# Side-chain choices for a nanobody against BH0430

The nanobody covers a surface of helices and loops on BH0430, a protein from Halalkalibacterium halodurans. This surface includes a largely hydrophobic patch of leucines and aromatic rings, a glycine-containing loop between helices, and a spread of polar and charged side chains.

Target sequence: MTTIIFDMDGTLFQTDSVLEGALEKTFDYLRQTDRWQGETPIEQYLAILGAPMHVVWETIMPSASHEERQVADQAFWDFLLEEIRLDHGKLYPNVGKTLEELYQLGYDLYVASNGFMRYLQAIVDHYGFTSYLKDIYGADRFETASKTELVAKLVRDYRIEGGVMVGDRSSDLTAGADAKLVTIGCLYGYGTKDELDSADVLVEDISEIRSIVSQRLENHQKR

Starting nanobody: ELQLVESGGGLVQAGGSLTVSCAASGRISSIDSSGWSRQAPGKERELVAVITLFGVTTYADTVKGRFTISRDNAKNTLYLQMNSLKPEDTAMYYCAAYESYLSPRDYWGQGTQVTVSG

Backbone model:
Amino acid sequence: MTTIIFDMDGTLFQTDSVLEGALEKTFDYLRQTDRWQGETPIEQYLAILGAPMHVVWETIMPSASHEERQVADQAFWDFLLEEIRLDHGKLYPNVGKTLEELYQLGYDLYVASNGFMRYLQAIVDHYGFTSYLKDIYGADRFETASKTELVAKLVRDYRIEGGVMVGDRSSDLTAGADAKLVTIGCLYGYGTKDELDSADVLVEDISEIRSIVSQRLENHQKR
Amino acid sequence: ELQLVESGGGLVQAGGSLTVSCAASGRISSIDSSGWSRQAPGKERELVAVITLFGVTTYADTVKGRFTISRDNAKNTLYLQMNSLKPEDTAMYYCAAYESYLSPRDYWGQGTQVTVSG
């Protein structure tokens, strides 16, 4: 039985597709509640794309208090989830078809991500992946301190004896390798090609993983 | 897991320069962004500088033009070059790494003290 563990952001879901919309709605709310004056600081946000939201708030709202930034953060998360439910987000090409195909072939599918459970669950629910996935391990679900610990826990909880880790960042590859999984690096995501050079296999489209996993099963069985 | 260790702090005269560095145990190039924050006695920690995965930098207004953040991926090291130092720059300087922009996880060093004498 072969297990496939996926990262979410940069592997299945184009995270940046919902960020600007959520930010604009956040600042609309802040203006309506007299917590912000002027335009949404979108250019300042784009200048630090990739920074975590608490760093974003400190950068684009430098005069705001901690409490004011917390209001913005809470609103942003609410609007981010709304953007997903309104179908404003995007999967990477072939994700839906590939997950369905792998499920029908009998693979056990999981998500392991540094994202919050509420965010991951909203994506999975919206795109109809719930029935394809055995479980979702988000960063806030357990008392784990890293992606490596999160994946190790997943492997232990489900008694996984072999499988594949699919991700677009070196933290995915490290977590997979430490758990003795075959690692697939996604060149189409957010990581650089050099960052992914330690992967066992590199792909340019998620649809490529079916043949790779099938081939690894055949080689594993010959051993 | 990723561990960050700052070094290079010390005592420096006003108008002088100092470079602080942050050695990472993991691959710093795989982190979405990293940066420096500082905390003066009796004050809140404040963001000083950020560098993103693609090398885009941003700075607090109080240090813009005087401080430069950089990253050496081959050495797994983050740097903060501080020029034209002022007594107001006296603080504990912390290195941070931010693994993902929608993640609850940050990694922080223990800090290095910078003291600027007038």

Every structure and every effect on binding described here comes from computation, with nothing measured in an experiment. Residues are numbered sequentially along each chain, not by an antibody scheme. Each design is built on and compared with the baseline, meaning the best design so far.

## The CDR3 tip and the neighboring loops

The first design puts proline in place of Tyr101 in the binder's CDR3, and predicted affinity rises sharply. The tyrosine lies against target Thr15, Leu19, Gly50 and Ala51. Proline reaches only Leu19 and Gly50, but keeps the backbone hydrogen bond to target Met53. Elsewhere, binder Leu47 gains contact with target Val55, while binder Arg105 loses a hydrogen bond to the backbone of target Ala139. Since the smaller residue touches less, the benefit may come from its ring holding the loop in a suitable shape. Pro101 joins the baseline.

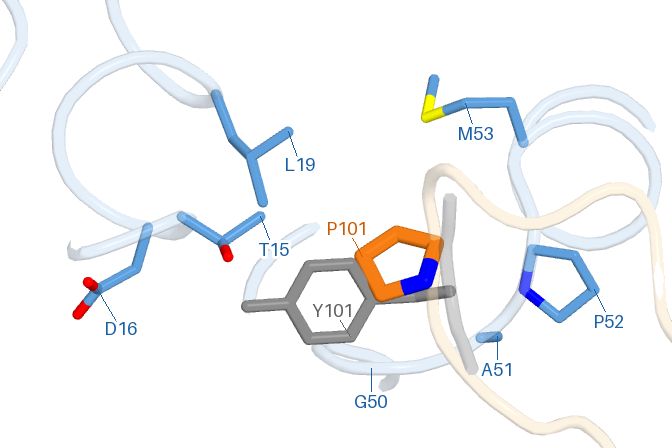
Proline (orange) in place of binder Tyr101 (gray), with target residues including Thr15, Leu19, Gly50 and Met53 in blue. In every panel, a dashed line is a polar contact in that particular model; the text counts only contacts that most of the models share.

With asparagine in place of Arg27 in CDR1 and leucine in place of Ser103 in CDR3, predicted affinity falls steeply. In the baseline, Arg27 forms a salt bridge with target Asp197 and a hydrogen bond to the backbone of Asp194, while Ser103 bonds to the backbone of target Asn114. The variant cannot be placed reliably on the target, so its contacts are unknown, and this design alone cannot separate the two substitutions.

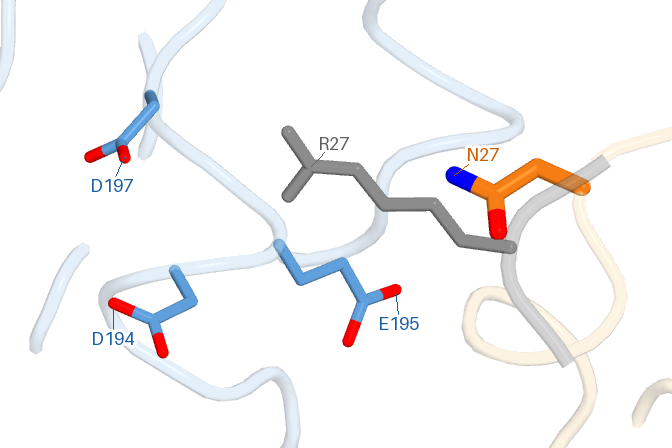
Asparagine in place of binder Arg27, near target Asp194, Glu195 and Asp197.

Leucine in place of Ile31, in CDR1, makes predicted affinity fall. Isoleucine only grazes target Arg169, and leucine finds no lasting contact. Binder Leu47 also loses its contact with target Val55. With so little direct interaction at stake, one possibility is that isoleucine's branching near the backbone helps shape CDR1.

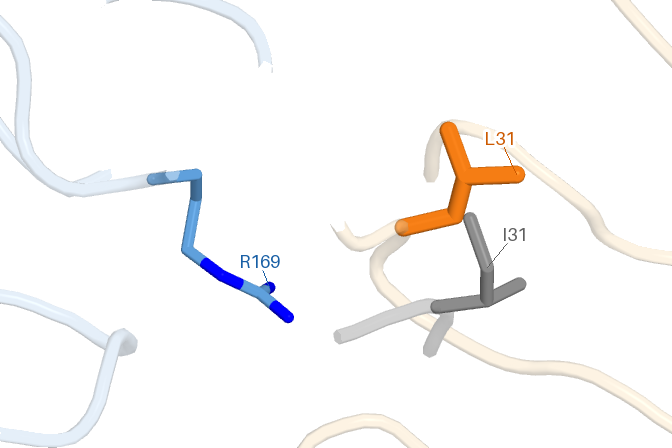
Leucine in place of binder Ile31, beside target Arg169.

The next design has serine in place of Thr52 in CDR2 and tyrosine in place of Asp106 in CDR3. Predicted affinity falls. Threonine rests on target Ile48, whereas serine, lacking the methyl group, just brushes Ala47 and Leu49. Tyrosine lies against target His54 but gives up the aspartate's hydrogen bond to it.

New contacts appear elsewhere, including binder Val50 on target Ile48, but binder Pro101 loses its backbone bond to target Met53 and binder Leu47 leaves target Glu58. Either substitution could be responsible, and neither is kept.

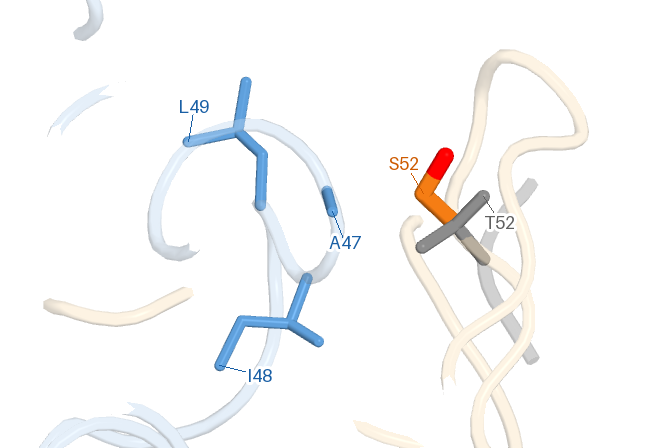
Serine in place of binder Thr52, with target Ala47, Ile48 and Leu49.

## CDR3 along the target's Gly50 and Asn114 loops

Glycine in place of binder Ser100 brings a large rise in predicted affinity. Serine makes only glancing contact with target Gly50 and Pro52, and glycine does much the same while also skimming Ala51. The firmer gains lie elsewhere, as binder Ser33 meets target Ala51 and binder Pro104 reaches target Asp140. Glycine takes up little room and allows unusual backbone angles, which may help the turn beside Pro101 settle against the target. The baseline now carries Gly100 and Pro101.

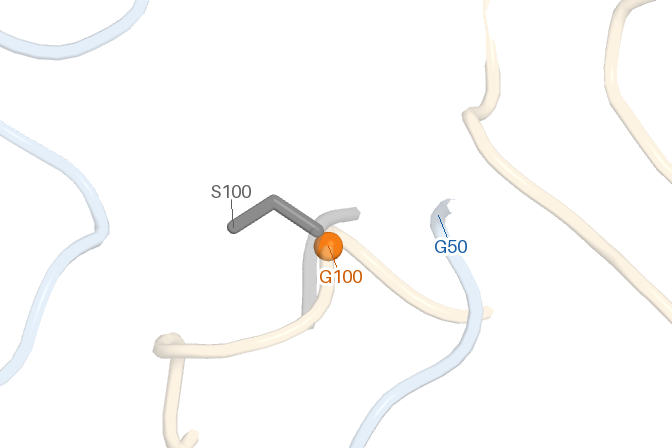
Glycine in place of binder Ser100, next to target Gly50.

When histidine stands in place of binder Pro104, predicted affinity falls a long way. Proline sits against target Phe116, Ala139 and Asp140. Of these, histidine retains only Phe116, though it adds a backbone hydrogen bond with target Asn114. Its neighbors suffer too: binder Leu102 loses its backbone bond with Phe116, and binder Ser103 loses its hold on Asn114. The proline probably keeps this stretch aligned with the target loop.

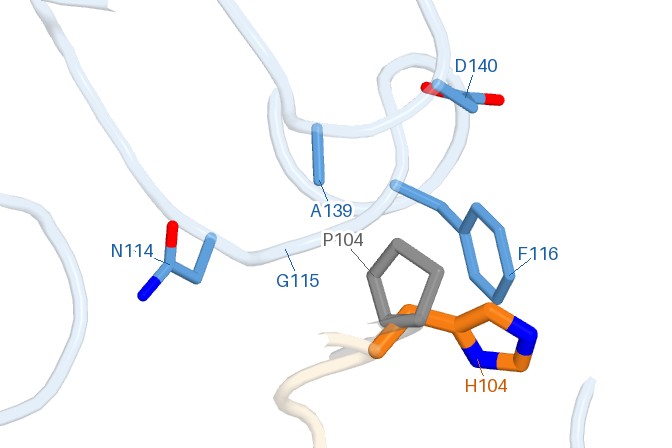
Histidine in place of binder Pro104, among target Asn114, Phe116, Ala139 and Asp140.

A design with methionine in place of binder Tyr98 shows a sharp fall in predicted affinity. The tyrosine spans target Pro52, His54 and Val55, while methionine touches only Pro52. In CDR1, Ser30 loses its hydrogen bonds to target Arg169 and Ser170, although Asp32 gains packing against that arginine. A broad, rigid ring seems to cover this surface better than a narrow, flexible chain.

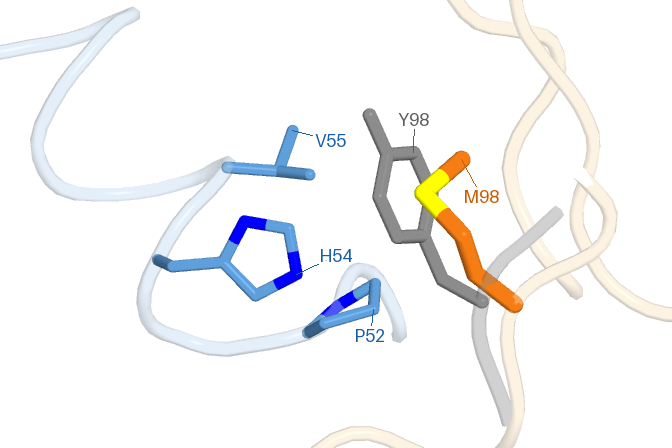
Methionine in place of binder Tyr98, facing target Pro52, His54 and Val55.

## The CDR1 and CDR2 flanks

Asparagine in place of binder Arg27, this time alone, leaves predicted affinity about level. The salt bridge to target Asp197 and the bond to Asp194 disappear, and asparagine merely grazes target Ser170. Salt bridges often yield little when water can satisfy the same charges. Although the baseline has since changed, this result points to Leu103 as the likelier cause of the earlier pair's fall. The baseline keeps Arg27.

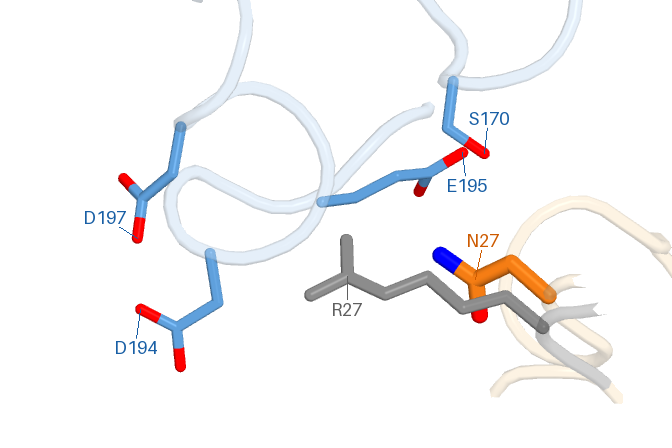
Asparagine in place of binder Arg27, with target Ser170, Asp194, Glu195 and Asp197.

In CDR2, with asparagine in place of Thr58, predicted affinity is essentially unchanged. Threonine leans on target Ile48, and asparagine leans on target Thr59 instead. This looks like an even trade between modestly sized polar side chains, and Thr58 stays.

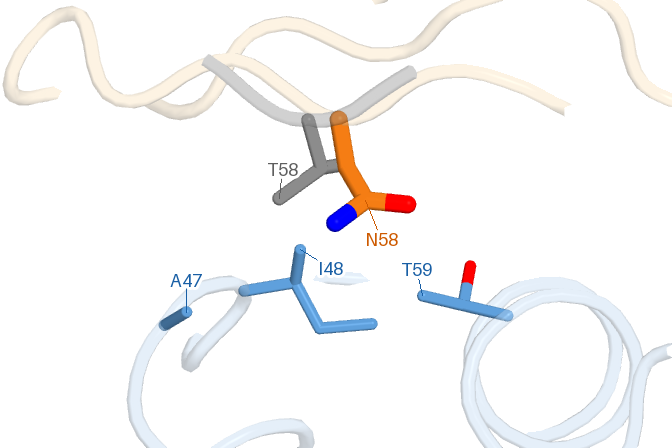
Asparagine in place of binder Thr58, near target Ala47, Ile48 and Thr59.

## The base of CDR3 and its surroundings

Lysine in place of binder Arg105, together with glutamine in place of Asp106, makes predicted affinity fall markedly. Arginine hydrogen-bonds to target Asn114 and Thr144 and to the backbone of Thr144 and Ala145. Lysine keeps only the Thr144 backbone bond and some packing against Ala139. Glutamine, meanwhile, loses the hydrogen bond to target His54. Lysine's amine plausibly cannot bridge partners as arginine's wide guanidinium group does, but the loss at 106 may matter as well.

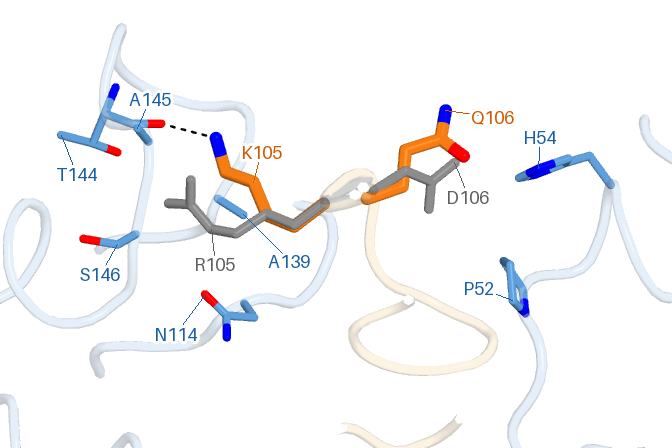
Lysine and glutamine in place of binder Arg105 and Asp106, with target His54, Asn114, Ala139 and Thr144 to Ser146.

Another design combines asparagine in place of Val56 in CDR2 with glutamate in place of Asp106 in CDR3, and predicted affinity rises. Valine rests against target Ala47, which asparagine scarcely reaches. Glutamate preserves both the negative charge and the hydrogen bond to target His54. Its extra length might ease that bond, or a polar residue might suit position 56, but the contacts do not explain the gain. Both substitutions enter the baseline.

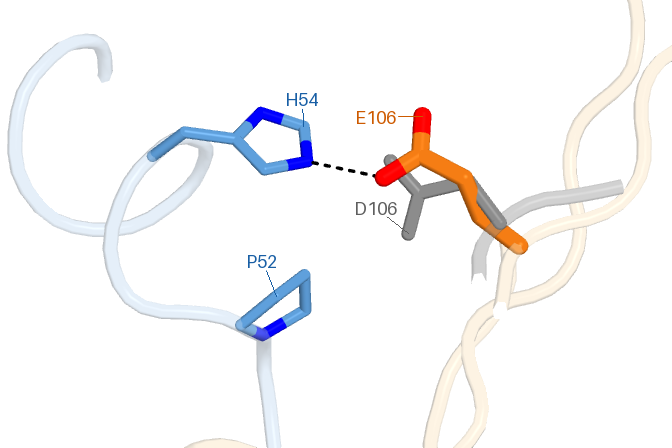
Glutamate in place of binder Asp106, beside target Pro52 and His54.

With proline in place of Ser30 in CDR1 and phenylalanine in place of Tyr107 in CDR3, there is a large fall in predicted affinity. Serine hydrogen-bonds to target Ser170 and Glu195 and, through its backbone, to Arg169. Proline, which has neither a hydroxyl nor a backbone NH, makes no stable contact. Tyr107 only brushes target Ala145 and Ser146, and phenylalanine still brushes Ala145.

Binder Ser33 also leaves target Ala51, and binder Arg105 shifts a hydrogen bond from the backbone of target Ser146 to that of Ala145. The lost serine bonds are the more obvious suspect, though neither substitution is tested alone.

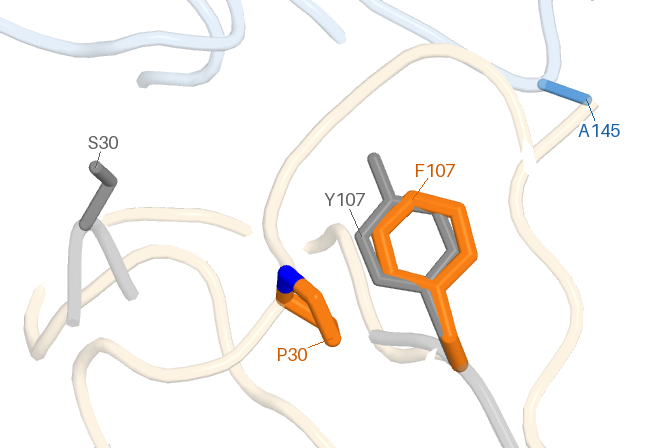
Proline and phenylalanine in place of binder Ser30 and Tyr107, with the old binder laid onto the new pose and target Ala145 drawn.

## Beside target Asn114 and Ile48

Given histidine in place of binder Ser103, predicted affinity falls. Histidine forms a hydrogen bond to target Asp9 and lies against Asn114 and Gly115, but serine's bond to the Asn114 backbone is gone. Binder Arg105 also stops packing against Asn114 and gains contact with target Ala145. Taken with the earlier leucine design, this suggests that a small hydrogen-bonding side chain fits here better than a bulky one.

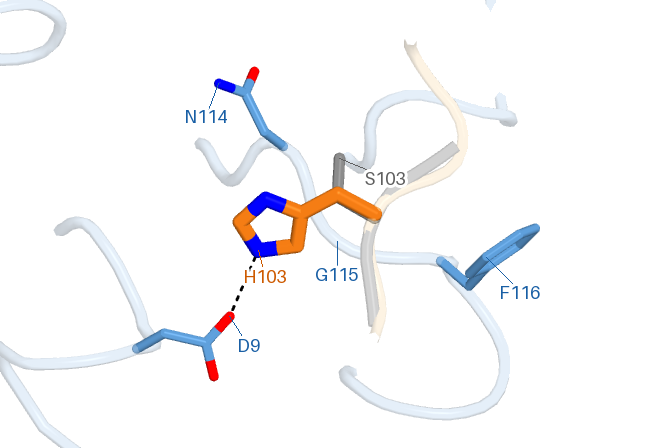
Histidine in place of binder Ser103, with target Asp9, Asn114, Gly115 and Phe116.

Leucine in place of binder Thr58 causes a steep fall in predicted affinity. In this baseline, threonine contacts target Ala47 and Ile48, while leucine contacts Ile48 and Thr59. That shift hardly explains so large an effect, since asparagine also reaches Thr59 at no evident cost on an earlier baseline. The position may tolerate polar side chains better than a bulkier, purely hydrophobic one.

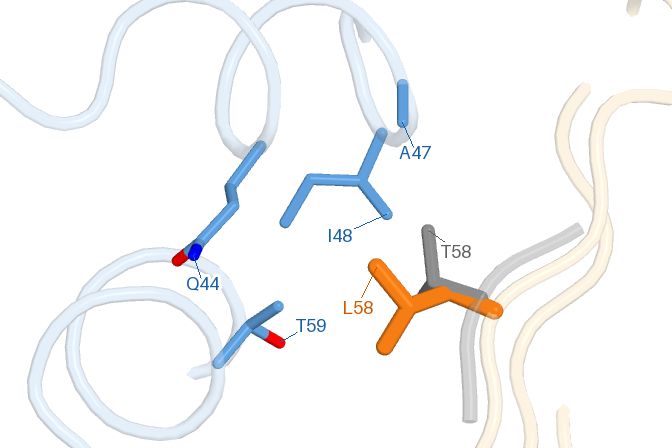
Leucine in place of binder Thr58, among target Gln44, Ala47, Ile48 and Thr59.

## The whole interface

The best design of the series carries Asn56, Gly100, Pro101 and Glu106. Its predicted affinity is far above that of the start, and its interface is modelled with confidence.

Its sequence: ELQLVESGGGLVQAGGSLTVSCAASGRISSIDSSGWSRQAPGKERELVAVITLFGNTTYADTVKGRFTISRDNAKNTLYLQMNSLKPEDTAMYYCAAYEGPLSPREYWGQGTQVTVSG

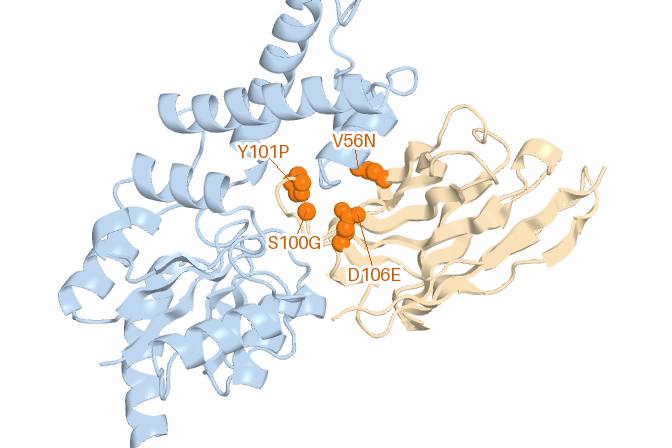
The whole final complex, with the target in pale blue, the binder in pale orange and the side chains that differ from the start as orange spheres.

The predictions favor a binder whose CDR3 carries most of the interface, with an aromatic ring at 98 over target Pro52 and Val55, glycine and proline at 100 and 101, a small polar residue at 103 and proline at 104. Binder Leu102 occupies the patch formed by target Thr15, Leu19, Trp77, Leu80 and Tyr119, although no design varies it. Paired substitutions suggest, less firmly, arginine at 105 for target Asn114 and Thr144, an acidic residue at 106 for target His54, and serine at 30 for target Arg169, Ser170 and Glu195.

On the binder's flanks, the predictions prefer isoleucine to leucine at 31, and accept arginine or asparagine at 27 and threonine or asparagine at 58. They argue against leucine at 58, methionine at 98 and bulky residues at 103 or 104, where new contacts do not appear to make up for the lost hydrogen bonds to the target's backbone.